# Fitting a minibinder to the surface of an Hcp1 protein

The surface this binder covers has two characters. A helix and a neighbouring strand expose valine, methionine and isoleucine side chains, while the loop following that strand is rich in acidic residues. The target is a type VI secretion system effector of the Hcp1 family from Planctomycetia, and the binder is a helical protein of 89 residues.

Target sequence: MILLKLDGVTGDSQIPGYEDWIACTSCSWNIERTFSESAKAGTLDVNVGVAEIPPITLGKSFDVASVYLMQNAIAGGALGTAAQIHFLSTSGTEGTGAIYLEYKLFNPIVASWSISGDEDERPTEEVTLWYWKIWMQYYASTDGKNYVGKGNKGWDRTKNKSWDGK

Starting binder: SPSSAGFTPAFRRAAERFLEAARRGASNRELLRLFAELLAAAKDDEIVDAGKILLVVARRSAEPPLSFSDLSPEEREELVRILERRRRQ

Predicted structure:
Amino acid sequence: MILLKLDGVTGDSQIPGYEDWIACTSCSWNIERTFSESAKAGTLDVNVGVAEIPPITLGKSFDVASVYLMQNAIAGGALGTAAQIHFLSTSGTEGTGAIYLEYKLFNPIVASWSISGDEDERPTEEVTLWYWKIWMQYYASTDGKNYVGKGNKGWDRTKNKSWDGK
Amino acid sequence: SPSSAGFTPAFRRAAERFLEAARRGASNRELLRLFAELLAAAKDDEIVDAGKILLVVARRSAEPPLSFSDLSPEEREELVRILERRRRQ
Repeated sequence: MILLKLDGVTGDSQIPGYEDWIACTSCSWNIERTFSESAKAGTLDVNVGVAEIPPITLGKSFDVASVYLMQNAIAGGALGTAAQIHFLSTSGTEGTGAIYLEYKLFNPIVASWSISGDEDERPTEEVTLWYWKIWMQYYASTDGKNYVGKGNKGWDRTKNKSWDGK
Repeated sequence: SPSSAGFTPAFRRAAERFLEAARRGASNRELLRLFAELLAAAKDDEIVDAGKILLVVARRSAEPPLSFSDLSPEEREELVRILERRRRQ
């Protein structure tokens, strides 16, 4: 289960502990490195590009939050100060799982917004969030109840260095 | 919701305007404005229907029907003003 908190945007989640969060069906974040080739007579050079830190892509069903996301995509400004994305395990109580992965974004901006679906289905939406800073925290549990942070990493585009998520 | 059996009159009129404009080949700018009006008129339980209506419009076009990339700052501000009229109902 994936839940999104955006400053200034009210979702319709009724999950205990995540009231008014935005329910998402998918979240993907891929980091790619570009490779290019410079061919000269009798040699092949490969240039390894800098890793691209791309926007985060979220999939969700169309709901009340979609209006606010579309509005912010049109305005072109940041969606408030911060965003949080929580990945919940299915082993939680009362429909709430333990967090096993979280992202924090600083100054998120809707980079793209799209809607899709078939005639007989609830529309789905894909939202891409750009950001100035990103932080990620993984959690693991050995007892299925208590989760302990196992690693975190953050990046600040404005300073081209690590960010601690604060 | 007791009202989920039918559309409110305001939402119905906004939907009719949006669909009519799409049938006559209205510009991307006009379609975006009318879709924003549709969302502004929608109650919370009509938002999904607004999305379905958008998909009907999108399927009638050979090109993506709605794009924000060509909007001027003034056009963006107008769309935002329309959407802001959607008070929590």

All structures and binding outcomes here are computational estimates, with no measurement behind them. Each variant is built on the best design so far, the baseline, and compared with it. Substitutions are always in the binder.

## The target's helix and acidic loop

The first variant is D44Y/R59Y. In the binder's third helix, Asp44 rests against the target's Val64, while Arg59 hydrogen-bonds to the backbone of target Gly117 and lies against Glu119. Predicted binding is much weaker, and no reliable bound arrangement emerges. Tyrosine lacks the positive charge that suits an acidic loop, though the bulkier residue at 44 could also be responsible.

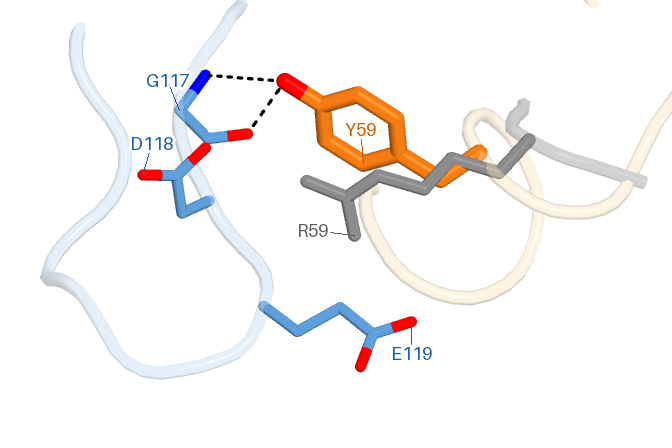
R59Y beside target Gly117, Asp118 and Glu119, with the old side chain in gray, the new one in orange and the target's residues in blue. Each close-up shows one of several predicted models, with close polar atoms joined by dashes; a bond that most other predictions lack is treated as absent in the text.

R59Y/F68A pairs the same replacement of Arg59 with a change at Phe68, a binder loop residue that touches the target's Met70 and Ile74. The modelled interface deteriorates sharply, leaving the binder's position uncertain. Alanine removes a whole aromatic ring from a hydrophobic patch, a plausible cost on top of losing the arginine.

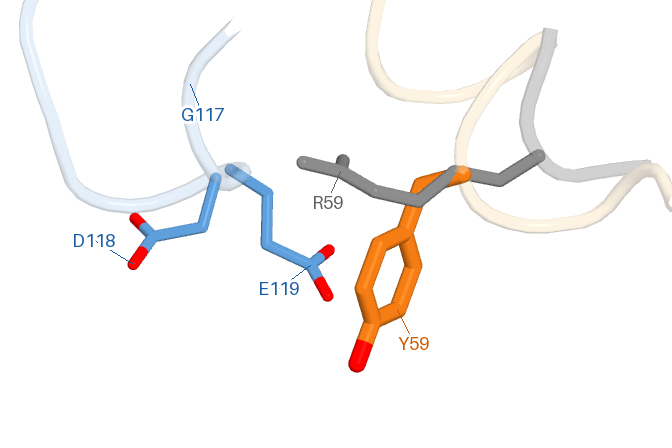
R59Y with target Gly117, Asp118 and Glu119.

In F35Q/R76Q, glutamine replaces binder Phe35, which contacts the target's Met70, and binder Arg76, which lies along target Ile74 and hydrogen-bonds to its backbone. The pair is predicted to destabilize the complex severely, and the new contacts cannot be read with confidence. Glutamine may be too polar for the first site, too short for the second, or both.

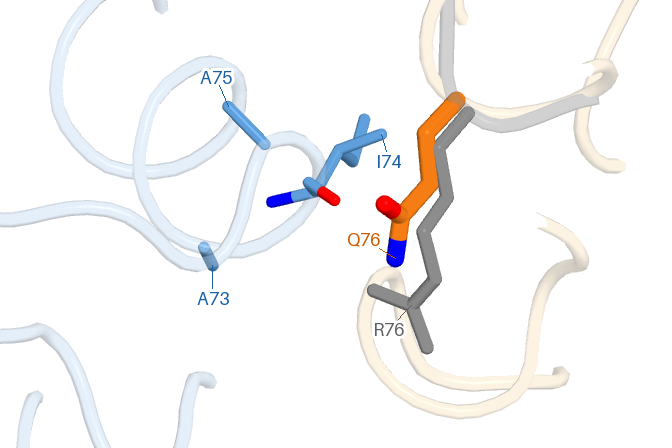
R76Q near target Ala73, Ile74 and Ala75, with the variant overlaid on the earlier pose.

R59Y/R76Y exchanges the two arginines that bond to the target's backbone, at Gly117 and Ile74. Predicted binding is far weaker, with no dependable docking. A rigid ring probably struggles to reach a backbone carbonyl as flexible arginine does. Every variant containing R59Y fares badly, but none tests it alone.

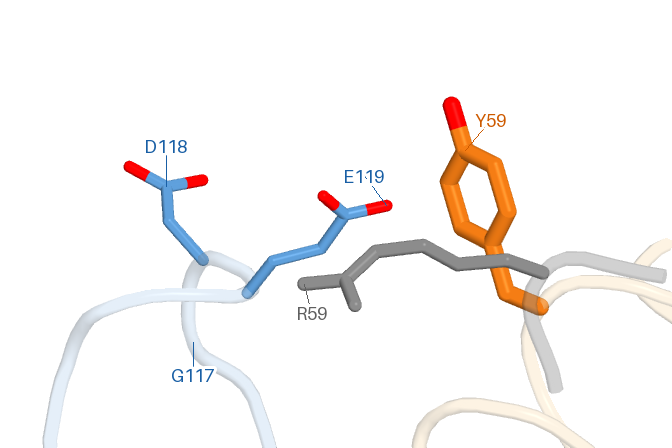
R59Y near target Gly117, Asp118 and Glu119, superimposed on the earlier pose.

## Around the target's Met70

F35V changes only the phenylalanine in the binder's second helix that meets target Met70. The modelled interface deteriorates greatly, and the binder has no well-defined placement. Valine is still hydrophobic, so greasiness alone seems insufficient. The ring's size and shape probably matter, for reaching the methionine or for supporting the binder's own fold.

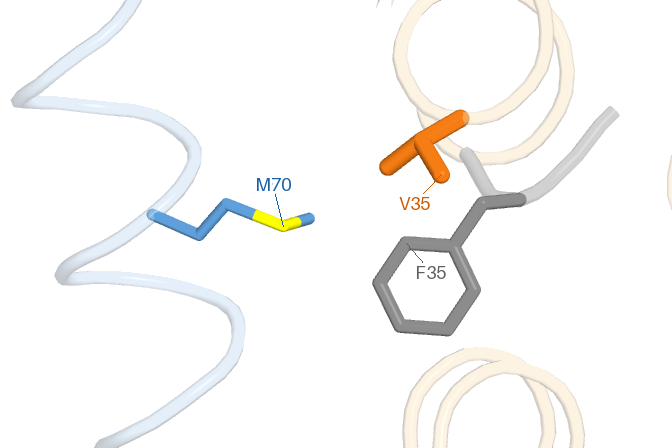
F35V next to target Met70.

One helical turn along, L39Q replaces a binder leucine that also touches target Met70. This substitution is predicted to destabilize the complex strongly, and no trustworthy pose remains. Glutamine is close to leucine in size, which points to polarity as the problem: an amide gives up water and finds little to bond with on a nonpolar surface.

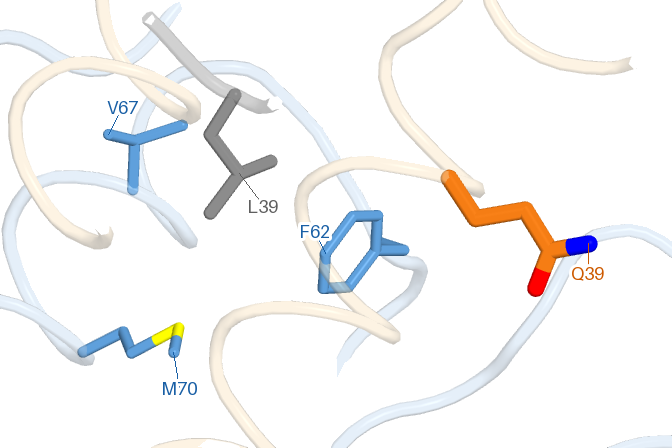
L39Q near target Phe62, Val67 and Met70, with the variant overlaid on the earlier pose.

K52L/F68L puts leucine in place of binder Lys52, which leans on the target's Pro123, and binder Phe68, over target Met70 and Ile74. Predicted binding becomes much weaker, and the docking is unresolved. Leucine offers neither lysine's charge near the acidic loop nor phenylalanine's broad face, and either loss could explain the result.

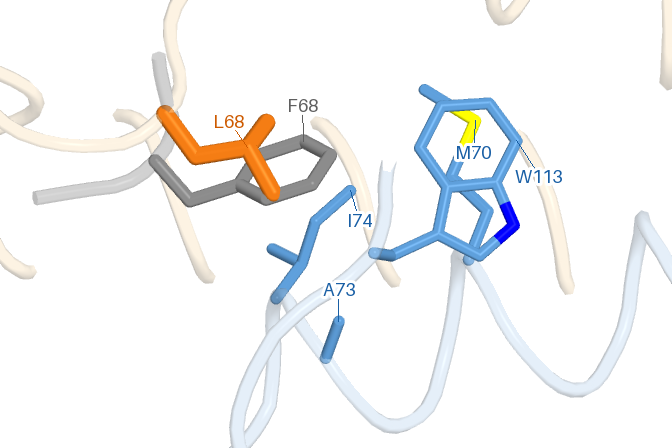
F68L among target Met70, Ala73, Ile74 and Trp113.

## The rim and the acidic loop

V57A/R88Q acts at the margins. Binder Val57 has no lasting contact with the target, and binder Arg88 only grazes the target's Thr10 and Tyr68. The modelled interface improves, and this variant becomes the baseline. Neither new residue holds a steady contact, but the binder's Phe68 now also reaches target Ala73 and Trp113. The binder may settle a little differently, although the contacts do not reveal why, or which substitution matters.

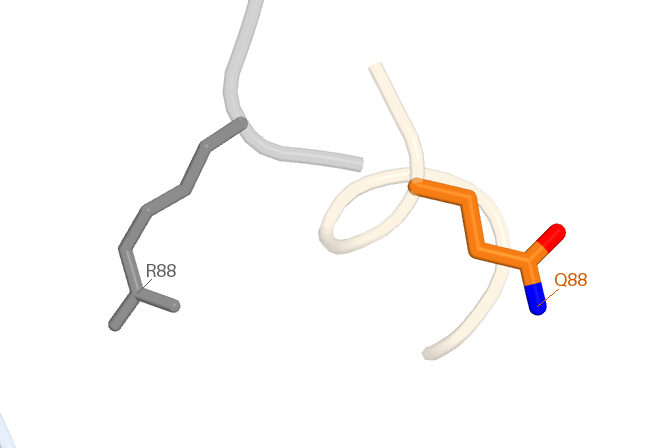
R88Q, with the old binder overlaid on the new pose and no target residue near enough to draw.

Next comes S1G/V56R, at two binder positions with no persistent target contact. Predicted binding is stronger, so both substitutions are carried forward. Gly1 still makes no steady contact, whereas Arg56 forms a salt bridge with the target's Glu119. Added positive charge beside the acidic loop is an attractive explanation, though V56R is not tested separately.

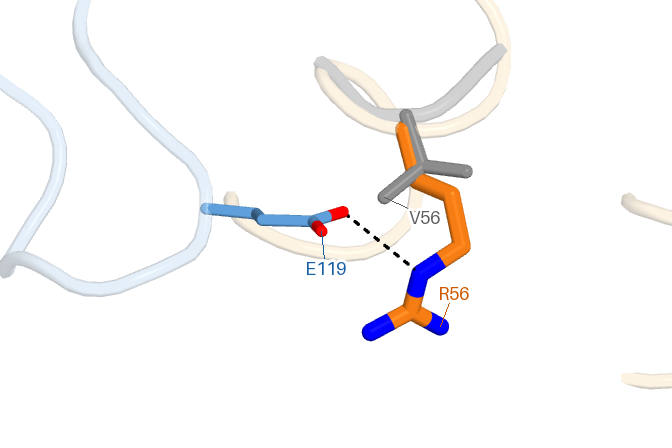
V56R and target Glu119.

D44I/K52Q removes two charged binder residues: Asp44, against target Val64, and Lys52, against target Pro123. The modelled interface deteriorates badly, with no convincing bound arrangement. Isoleucine might look a natural partner for valine, but aspartate near the start of a helix can help stabilize that helix. Losing the lysine's charge is another possible cause.

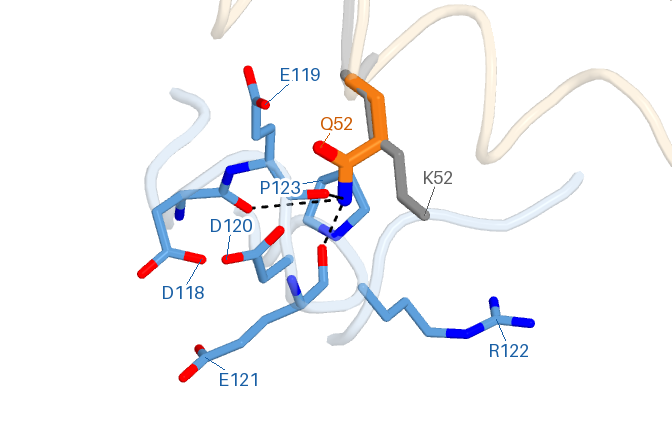
K52Q beside the target loop from Asp118 to Pro123.

## Across the target's helix and strand

V80E alters a valine in the binder's fourth helix that nestles against the target's Gln71 and Ala75. Predicted binding is weaker. Glu80 only brushes those two residues, suggesting that a compact nonpolar side chain fits here better than a charged one that prefers water.

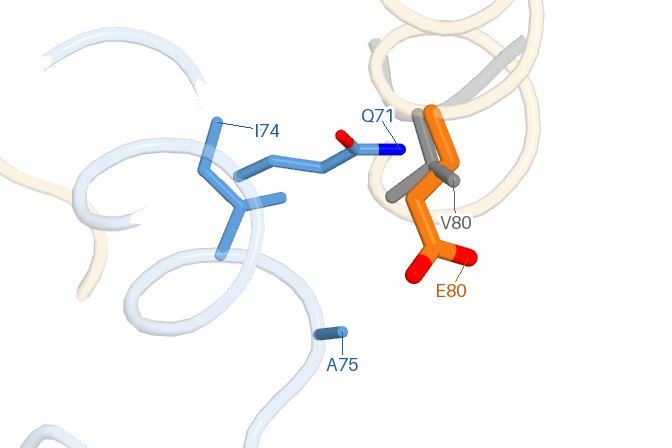
V80E with target Gln71, Ile74 and Ala75.

F68W/R87W introduces two tryptophans. Binder Phe68 by now touches target Met70, Ala73, Ile74 and Trp113, while binder Arg87 lies against the target's Tyr68. The combination is predicted to destabilize the complex heavily, and the binder's placement becomes unreliable. The larger ring may overcrowd a site that phenylalanine already fills, but the change at 87 could equally be at fault.

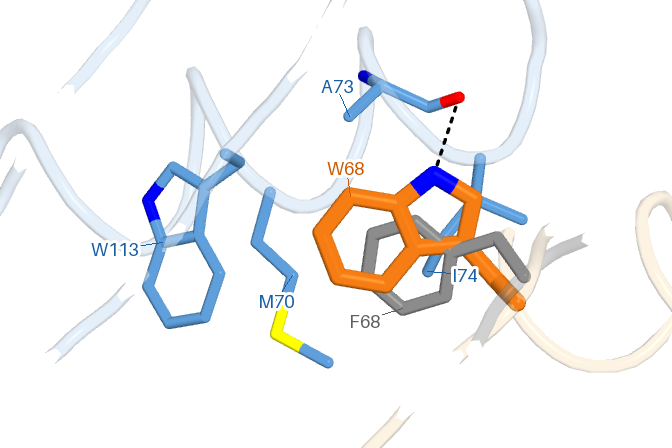
F68W among target Met70, Ala73, Ile74 and Trp113.

L54Y replaces the binder leucine that sits on Ile115 in the target's strand. The substitution is predicted to stabilize the complex and joins the baseline. Tyr54 keeps the same partner, so no new contact explains the gain. Its flat ring may simply cover the isoleucine more fully.

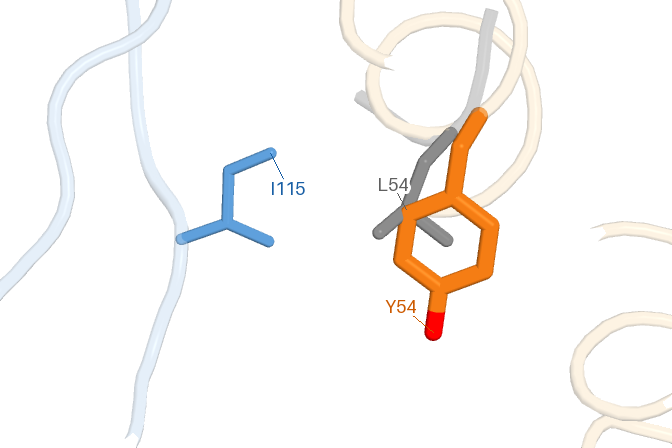
L54Y against target Ile115.

F35Y/V80T adds a hydroxyl at two binder sites: Phe35, on target Met70, and Val80, which in this baseline touches target Gln71, Ile74 and Ala75. Predicted binding is much weaker. Tyr35 still meets Met70, but Thr80 retains only a glancing contact with Gln71. Since threonine is nearly valine's shape, this echoes V80E in suggesting that polarity is unwelcome at 80, although the tyrosine may contribute too.

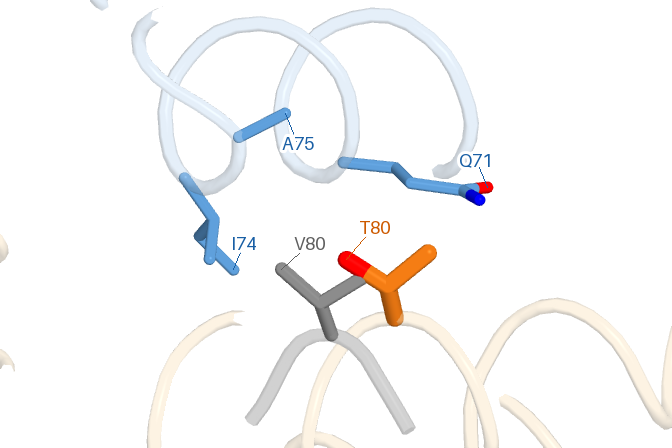
V80T with target Gln71, Ile74 and Ala75.

## Along the binder's third and fourth helices

K52V/Y54M changes the binder's Lys52, on target Pro123, and its newly acquired Tyr54, on target Ile115. The modelled interface deteriorates markedly. Both replacements keep their partners, and binder Arg56 even gains a salt bridge to target Asp120, so the contacts alone do not explain the decline. The missing positive charge or aromatic ring may matter, as may valine's poor fit to helices.

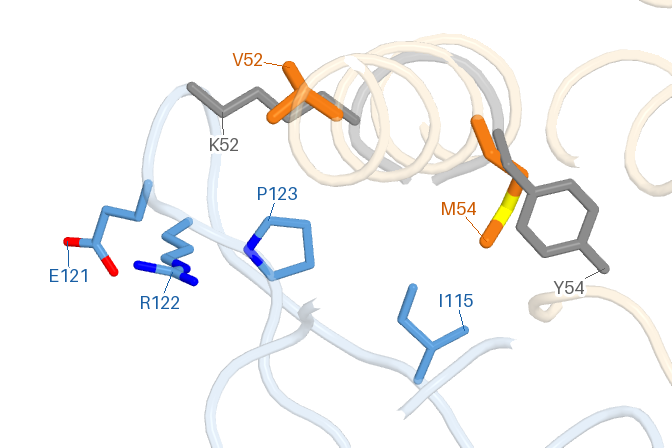
K52V and Y54M with target Ile115, Glu121, Arg122 and Pro123.

F35Q/K52L revisits the binder's Phe35, on target Met70, and Lys52, on target Pro123. Predicted binding is again far weaker, with no credible pose. Shrinking Phe35 is costly by itself in F35V, so this result cannot be pinned on the lysine.

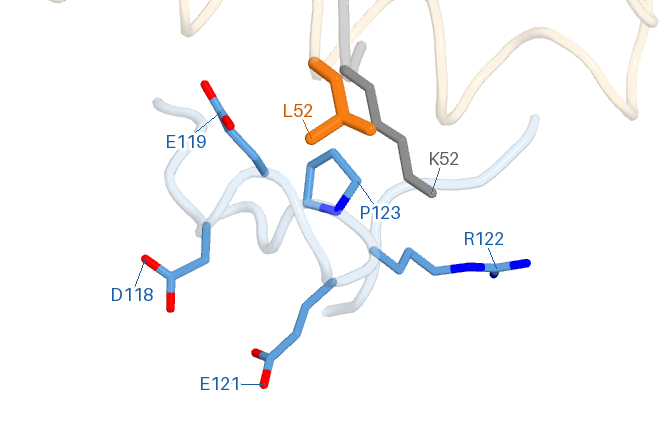
K52L near target Asp118, Glu119, Glu121, Arg122 and Pro123.

E84R reverses the charge of a binder glutamate that hydrogen-bonds to the target's Gln71. Predicted binding is essentially unchanged, and the baseline keeps Glu84. Arg84 hardly reaches Gln71, binder Val80 loses its contact with that residue, and binder Arg87 leaves target Tyr68. Meanwhile, binder Arg56 forms a salt bridge with target Asp120. The changes may offset each other, or the original hydrogen bond may be worth little.

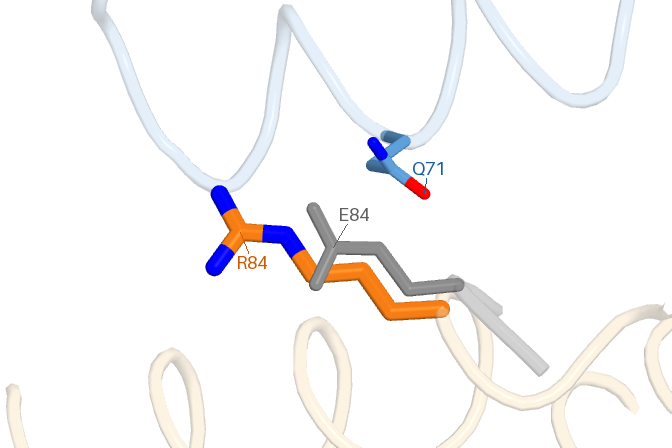
E84R beside target Gln71.

D44H/I47E changes binder Asp44, next to target Val64, and binder Ile47, which fits against target Phe62, Asp63 and Val64. The pair is predicted to destabilize the complex greatly, leaving the docking uncertain. Glutamate would put negative charge beside an aspartate and two hydrophobic residues, a likely mismatch, though the histidine's share is unknown.

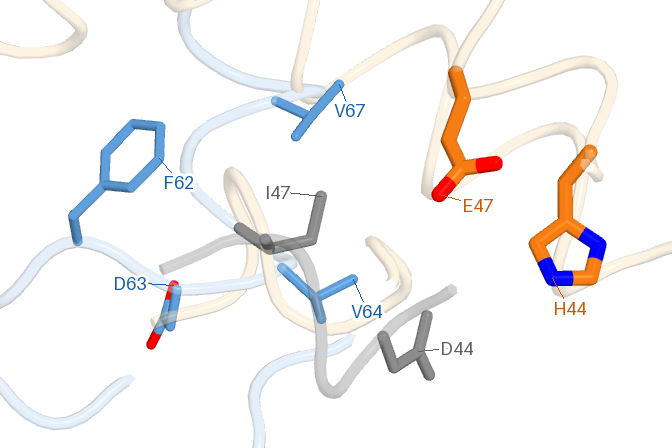
I47E and D44H near target Phe62, Asp63, Val64 and Val67, overlaid on the earlier pose.

## What this surface asks of a binder

The best design carries S1G/L54Y/V56R/V57A/R88Q. Its predicted binding is much stronger than that of the starting binder, and its interface is modelled with confidence.

Final binder: GPSSAGFTPAFRRAAERFLEAARRGASNRELLRLFAELLAAAKDDEIVDAGKIYLRAARRSAEPPLSFSDLSPEEREELVRILERRRQQ

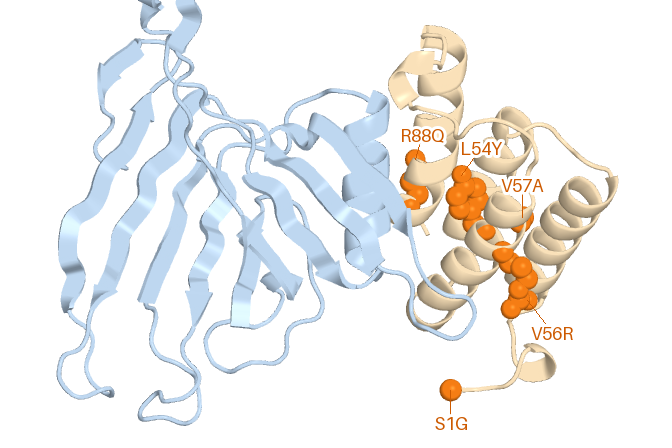
The whole final complex, with the target in pale blue, the binder in pale orange and the side chains that differ from the start as orange spheres.

The predictions favor a well-fitted nonpolar cover for the target's helix. Binder Phe35, Leu39 and Phe68 gather around target Met70, Ile47 covers target Phe62 and Val64, and Leu79 and Val80 meet target Ile74. Single substitutions give the clearest guidance: keep the large ring at binder position 35, keep 39 and 80 nonpolar, and prefer tyrosine to leucine at 54, where it joins Leu55 on target Ile115.

Near the acidic loop, the predictions lean toward long, positive side chains at binder positions 52, 56 and 59. That evidence comes from paired substitutions, and the Arg56 salt bridge is not a steady feature of the final model. The case for retaining binder Asp44, Ile47, Phe68 and Arg76 likewise rests on pairs, while position 84 accepts either charge.

The changes to avoid, by these calculations, are adding polarity to the hydrophobic patch, shrinking its aromatic side chains and, more tentatively, stripping positive charge from beside the acidic loop.